User: The target is DUF4364 domain-containing protein. Everything said here about binding comes from computed structure predictions, not from measurements.
Target sequence: MQAQLKDKNDIKIFILYLMRHVGRPLDFVSINDIVVQDGYVGYFDFVECFAELLEAGNIEEMAGEGKEGDEIYRVTEQGAYVVDTLDSRIINNIKEKSLKSALRLLSFKERGAKVKFDFCTLKNGRFEADCVISEKDEEIMHVTLTLESANQLEKIRHNFYDKPEVVYRGILAVLTGEVNYLID
Starting binder, 67 residues: NRRLAILEIVLRQIQKMKDYYRERVKEAEDDGFVDEAAAERVRQAERMMKFFQAKYKKQEKIYKENQ

In silico complex, binder last:
Amino acid sequence: MQAQLKDKNDIKIFILYLMRHVGRPLDFVSINDIVVQDGYVGYFDFVECFAELLEAGNIEEMAGEGKEGDEIYRVTEQGAYVVDTLDSRIINNIKEKSLKSALRLLSFKERGAKVKFDFCTLKNGRFEADCVISEKDEEIMHVTLTLESANQLEKIRHNFYDKPEVVYRGILAVLTGEVNYLID
Amino acid sequence: NRRLAILEIVLRQIQKMKDYYRERVKEAEDDGFVDEAAAERVRQAERMMKFFQAKYKKQEKIYKENQ
């Protein structure tokens, strides 16, 4: 399913596309997350291409302009011209899915969402797992599950830390009866 | 030197990313887990640090030779 982009130029265009259409400067970790989350770009390729985009002047650092003094990055006018001219090299389905995923992740982070997963072993060898999402130190979701196996526990923990916004919205969709969320 | 400045930016950001995933590893350990995905990201960041540190050292040598 995860067909990675292989051409460095396509990877660079993809990075610029996401950064430009998100519509605001981002810190390095946020850019990394939105670029690699869907599996089209590996971490090593991202960092290498990001460095080359900086060197070419297609991206620039806005040092000290982020929250708490974090460095943030924006697409330059030169970079915007490049991606606006060349973004058709990337299949529309990839661009649309990746931008939707990026906006979902950033919206979740902007609300100050934090995740926590805890578990304990029960006397009968089963597990009790707690999945918690907090916004600004207030819990918005707390799900407790009794699980049959360590394999289930690990799969849930991994997916919850990997895609907490999807988990949260999925639970809401099921509980509100809006099953179309699960299809998209 | 522009190339050195870019490499400094990259090294700083890789270090910050490594620290971020180290914190996730520590949080999991405090909760009694091994977060293998985060641990793998720390190892990848360490490999990236070595790679770009070598590039920095090579570029620094070139810069000093041209002064």
Take the starting binder as the reference. How does N1->S/Q13->A compare, with residue 1 in the loop before helix 1 and residue 13 within that helix?

Reply: The modelled interaction gets stronger, so this design becomes the reference. The binder's Q13 packs against the target's F28 and Y73 and hydrogen-bonds to the target's E71 and Y73. A13 keeps only the F28 packing, and the binder's R12 no longer packs on E71. Residue 1 has no steady target contact before or after, so Q13->A is the likelier source of the gain. Perhaps a small nonpolar residue simply sits better against F28, an aromatic ring, than a longer polar one.

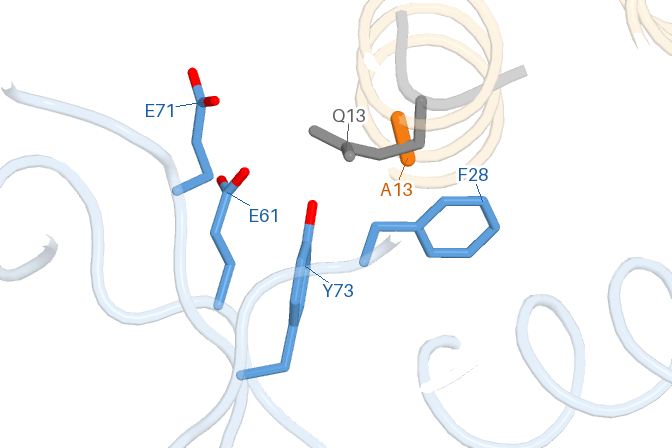
Q13->A in close-up, with the old side chain in gray, the new one in orange and the target's F28, E61, E71 and Y73 in blue. Only one of the repeated predictions is pictured each time, with dashes for its possible hydrogen bonds; the text follows the consensus of the predictions, so the two can differ.

User: On that reference, what does E36->A/F51->Y do? Both residues are in helix 2.

Reply: The modelled interaction stays level, and the reference is unchanged. E36 has no steady partner on the target, and neither does A36. F51 only grazes the target's E48, while Y51 hydrogen-bonds to it, as a hydroxyl allows and a plain phenyl ring does not. Elsewhere the binder's Y21 stops packing on the target's V29, which may offset the new bond.

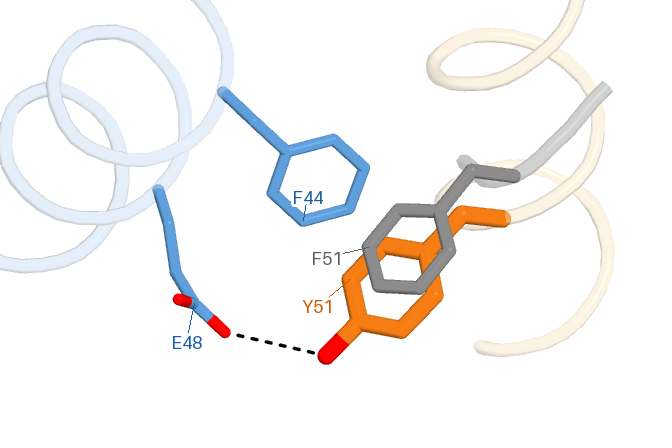
F51->Y in close-up, with the target's F44 and E48.

User: Next is I14->W/V34->Y. I14 is in helix 1, and V34 is in the loop between the helices.

Reply: This brings a large predicted loss, and the reference stays. In the reference, I14 packs on the target's V47, and the backbone of V34 hydrogen-bonds to the target's R157. The variant's placement on the target is not predicted with confidence, so its own contacts can't be read. Tryptophan is much larger than isoleucine and may not fit against V47, but the two changes came together and the blame can't be divided.

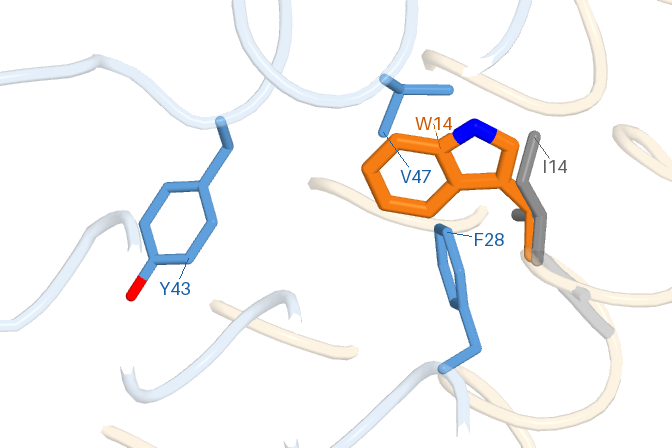
I14->W laid onto the earlier design's pose, with the target's F28, Y43 and V47.

User: What about F33->Y/M48->L, one change in the loop between the helices and one in helix 2?

Reply: A predicted gain: this design becomes the new reference. F33 packs on the target's F117 and Y161, whereas Y33 packs on R157 and Y161. L48 keeps all of M48's packing, on the target's Y43, F44 and V47. Nearby, the binder's R47 now hydrogen-bonds to Y43, and its F52 packs on E48. Tyrosine's added polarity may suit a place beside the charged R157, but nothing here separates its share of the gain from leucine's.

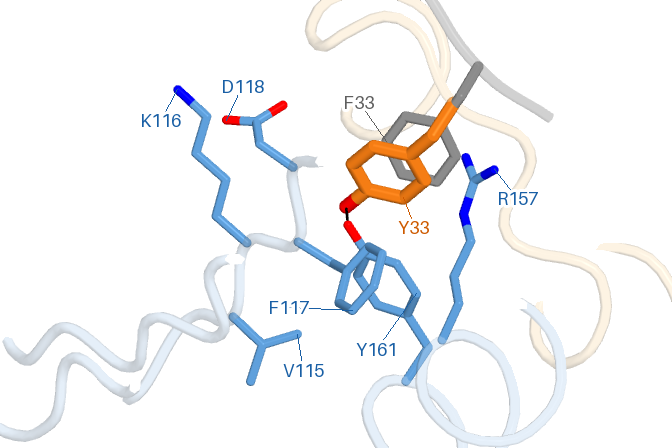
F33->Y in close-up, with the target's V115, K116, F117, D118, R157 and Y161.

User: Now R2->K/K16->Y, both in helix 1.

Reply: No real change is predicted, so the reference stands. The side chain of R2 hydrogen-bonds to the target's backbone at L54 and E55, and K2 keeps the bond at E55. K16 forms salt bridges with the target's D70 and E71. Y16 cannot, but it hydrogen-bonds to D27 and packs on D27 and V29. Those new contacts may make up for the lost charge pairing.

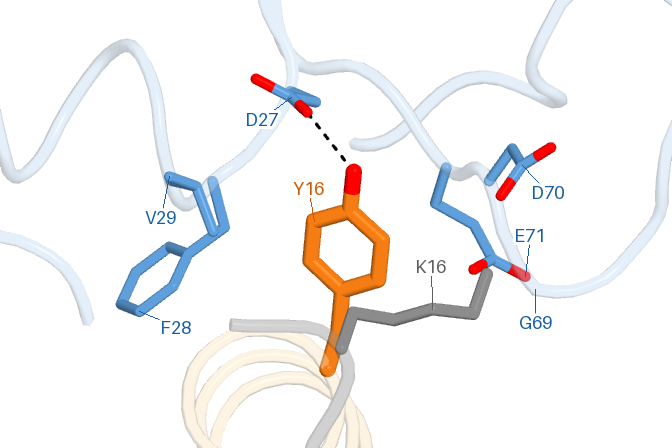
K16->Y in close-up, with the target's D27, F28, V29, G69, D70 and E71.

User: And K16->R/F52->Y, which keeps a positive charge in helix 1 and adds a hydroxyl in helix 2?

Reply: Again the modelled interaction is about as strong as before, and the reference is kept. R16 holds the salt bridge with the target's E71 but gives up the one with D70, and its side chain hydrogen-bonds to the backbone of G69. Y52 still packs on the target's V47 but no longer on E48. The binder's R12 gains packing on E71, while its I14 loses its packing on V47. The small gains and losses plausibly cancel.

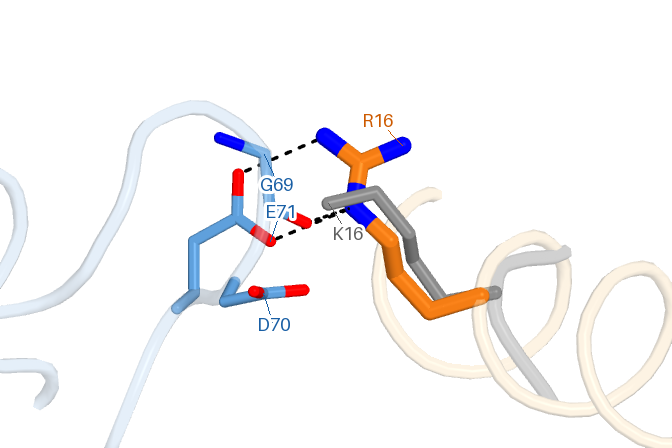
K16->R in close-up, with the target's G69, D70 and E71.

User: How does Q44->W/F51->L fare, with both residues in helix 2?

Reply: It matches the reference in the predictions without beating it, so nothing is carried forward. W44 packs on the target's Y43, as Q44 does, and L51 packs on the target's F44, as F51 does. The binder's R47 loses its hydrogen bond to Y43, but R41 now packs on that residue and Y33 packs on K116. Leucine is nonpolar like phenylalanine, which may be enough for packing on F44.

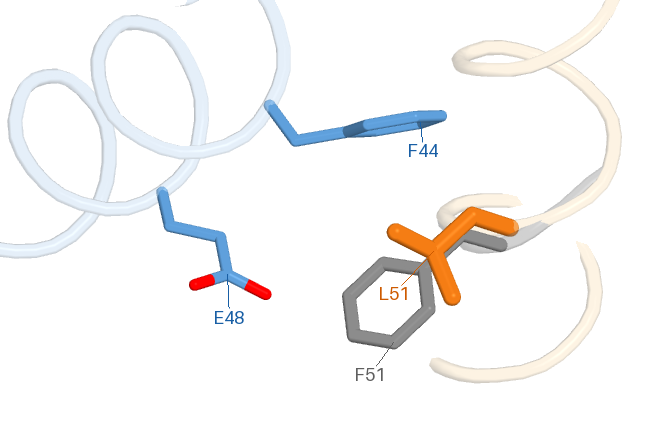
F51->L in close-up, with the target's F44 and E48.

User: Then R12->Y/M17->P, two changes in helix 1.

Reply: The predicted loss is large, and the reference remains. In the reference, R12 forms a salt bridge with the target's E61, and M17 packs on F28, V29 and N32. The variant has no reliably predicted placement, so what replaces those contacts is unknown. Proline tends to disrupt the middle of a helix, which is a likely reason, though tyrosine also removes the positive charge facing E61. The two effects can't be told apart.

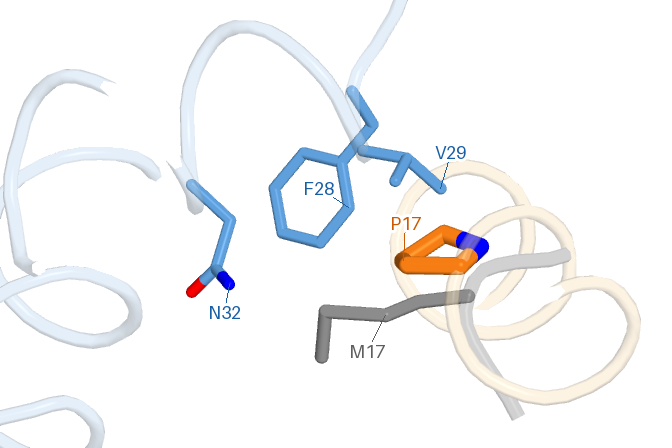
M17->P laid onto the earlier design's pose, with the target's F28, V29 and N32.

User: What happens with R2->I/R47->I, one arginine from each helix?

Reply: The modelled interaction gets weaker, and the reference stays. The side chain of R2 hydrogen-bonds to the target's backbone at L54 and E55, and R47 hydrogen-bonds to the target's Y43. Neither isoleucine keeps a steady contact with the target. Isoleucine's side chain cannot hydrogen-bond, which probably accounts for the loss, but how much belongs to each position is open.

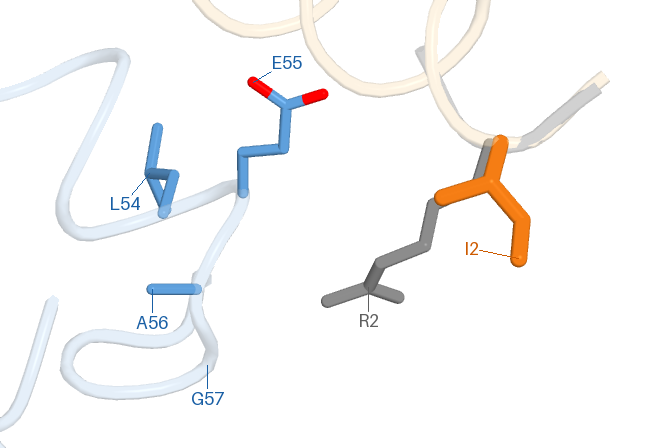
R2->I in close-up, with the target's L54, E55, A56 and G57.

User: Consider A13->H/Y20->F, both in helix 1.

Reply: A large predicted loss, so this design is dropped. A13 packs on the target's F28 and Y20 on the target's V29 in the reference. With the changes, the predictions don't settle on a trustworthy placement. Histidine is bulkier and more polar than alanine, which may not suit the spot beside F28. Y20->F removes only a hydroxyl, yet it can't be cleared, because it was not tried alone.

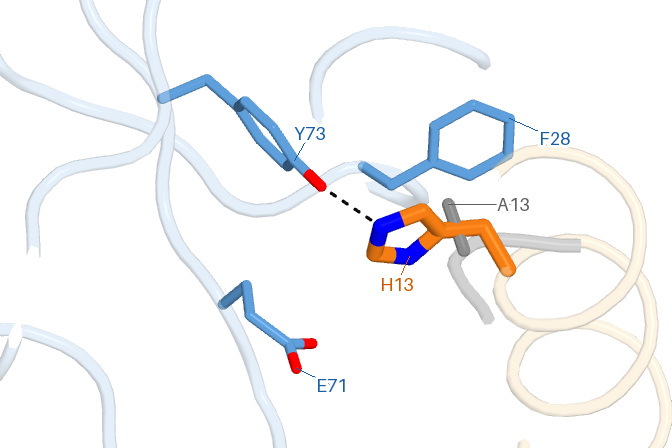
A13->H in close-up, with the target's F28, E71 and Y73.

User: And D35->F/Q44->L, in the loop between the helices and in helix 2?

Reply: The modelled interaction gets weaker, and the reference holds. D35 barely meets the target's Y161, while F35 packs on it, and L44 packs on Y43 just as Q44 does. The binder's R41 even gains a salt bridge with the target's D162, along with packing and a hydrogen bond at Y43. Against that, Y21 loses V29, R47 loses its bond to Y43, and L48 loses its packing on Y43. The contacts don't clearly explain the result.

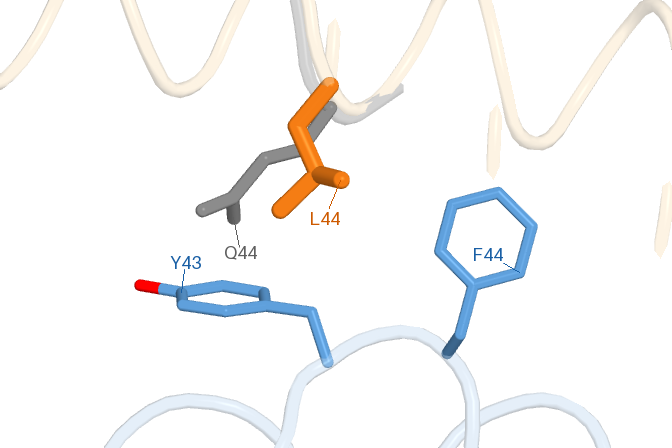
Q44->L in close-up, with the target's Y43 and F44.

User: Next, A13->L/Y33->F, in helix 1 and the loop between the helices.

Reply: This is a large predicted loss, and the reference is unchanged. L13 packs on the target's F28, F50 and A51, more than A13 reaches, but the whole binder shifts. R3 loses its salt bridge with the target's E55. R2 gains one there but gives up its hydrogen bonds to the backbone of L54 and E55. F33 keeps Y161 and loses R157. Leucine's extra bulk may be what pushes the binder out of place, though Y33->F could contribute.

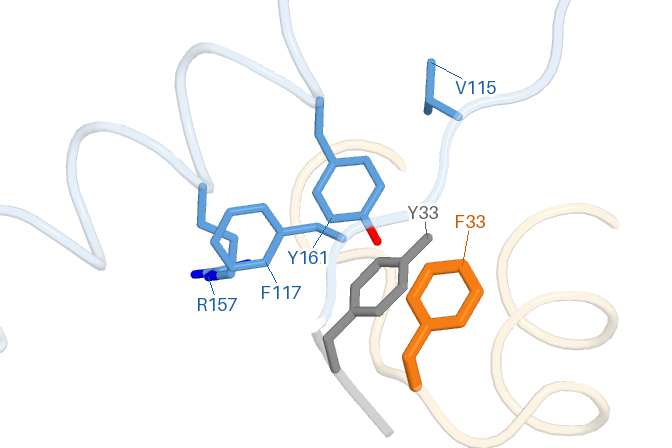
Y33->F in close-up, with the target's V115, F117, R157 and Y161.

User: What of I14->F/L48->A, which enlarges a side chain in helix 1 and shrinks one in helix 2?

Reply: Another large predicted loss, and the reference stays. I14 packs on the target's V47, and L48 packs on Y43, F44 and V47. No dependable placement is predicted for the variant. Phenylalanine may be too big for the first spot and alanine too small to fill the second, and the pair leaves those two possibilities tangled.

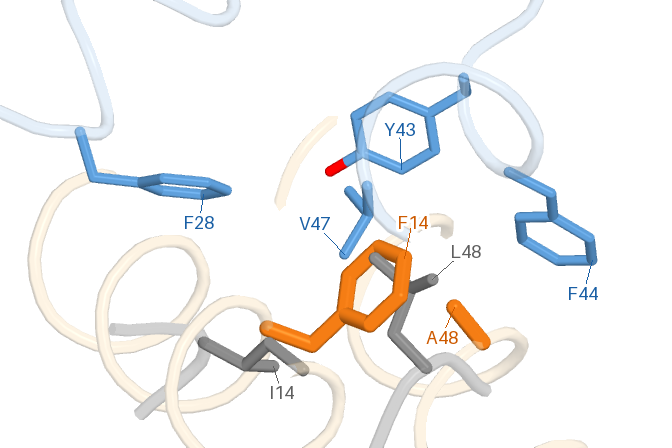
I14->F and L48->A in close-up, with the target's F28, Y43, F44 and V47.

User: How about R2->K/A37->S, in helix 1 and helix 2?

Reply: The predictions put it level with the reference, which is kept. The side chain of K2 still hydrogen-bonds to the target's backbone at E55, though not at L54. A37 barely meets the target's D162, whereas S37 packs on it and hydrogen-bonds to it. Lysine, like arginine, is long and can hydrogen-bond, which probably lets it stand in at position 2.

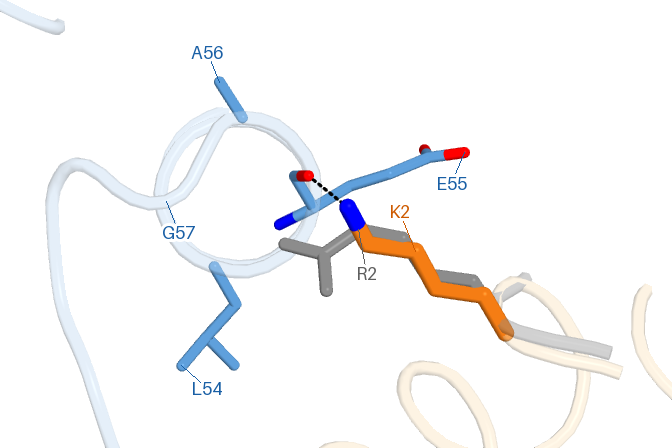
R2->K in close-up, with the target's L54, E55, A56 and G57.

User: And Y33->L/V34->E, neighbours in the loop between the helices?

Reply: No clear difference is predicted, so the reference is not replaced. Y33 packs on the target's R157 and Y161, while L33 only brushes K116, F117, D118 and Y161. V34 hardly meets R157, but E34 forms a salt bridge with it. That pairing of opposite charges may compensate for the packing lost at position 33.

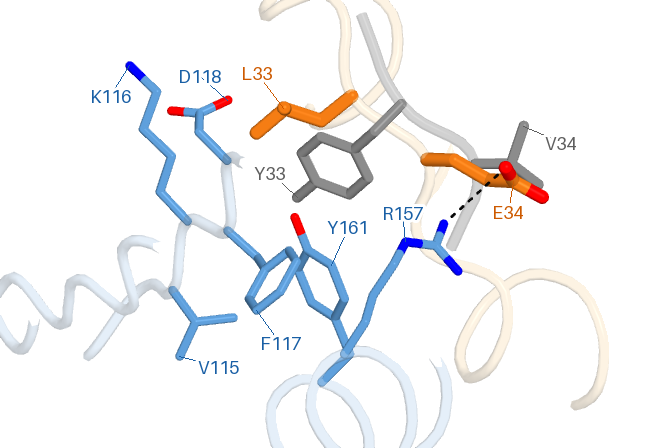
Y33->L and V34->E in close-up, with the target's V115, K116, F117, D118, R157 and Y161.

User: Which design is best overall, then?

Reply: It is the one carrying N1->S, Q13->A, F33->Y and M48->L, with a predicted gain over the starting binder that is large.
Final sequence: SRRLAILEIVLRAIQKMKDYYRERVKEAEDDGYVDEAAAERVRQAERLMKFFQAKYKKQEKIYKENQ

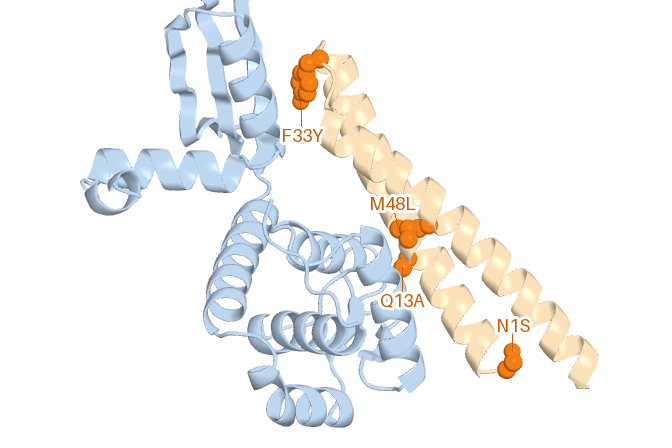
The whole final complex, with the target in pale blue, the binder in pale orange and the side chains that differ from the start as orange spheres.

User: What does this target want from a binder?

Reply: The predictions favor two helices that set nonpolar side chains against the target's F28, V29, Y43, F44 and V47, ringed by positive charges that meet its acidic residues.

In helix 1, position 13 favors small alanine beside F28: glutamine is predicted weaker, and histidine and leucine both appear in designs with large losses. Position 14 favors isoleucine on V47, since tryptophan and phenylalanine each coincide with a large loss, though never alone. Position 17 calls for a nonpolar side chain such as methionine, and proline is best avoided there. Position 2 wants a long side chain that can hydrogen-bond to the target's backbone. Arginine and lysine both serve, while isoleucine belongs to a weaker design. R3 and R12 pair with E55 and E61, and losing R12's charge is a risk, though it was tried only alongside the proline. Position 16 is forgiving: lysine, arginine and tyrosine all hold level.

In helix 2, position 48 favors a nonpolar side chain long enough to reach Y43, F44 and V47. Leucine and methionine both do so, while alanine shares in a large loss. Position 51 accepts phenylalanine, tyrosine or leucine, and position 52 phenylalanine or tyrosine. At 44, glutamine and tryptophan are level, and leucine's part in a weaker design is unresolved. R47's bond to Y43 looks helpful but not essential, since one design loses it and stays level.

In the loop between the helices, tyrosine at 33 suits R157 and Y161, and leucine is tolerated when glutamate at 34 pairs with R157. The doubts about phenylalanine at 33 and at 35 remain, because each was changed together with another residue.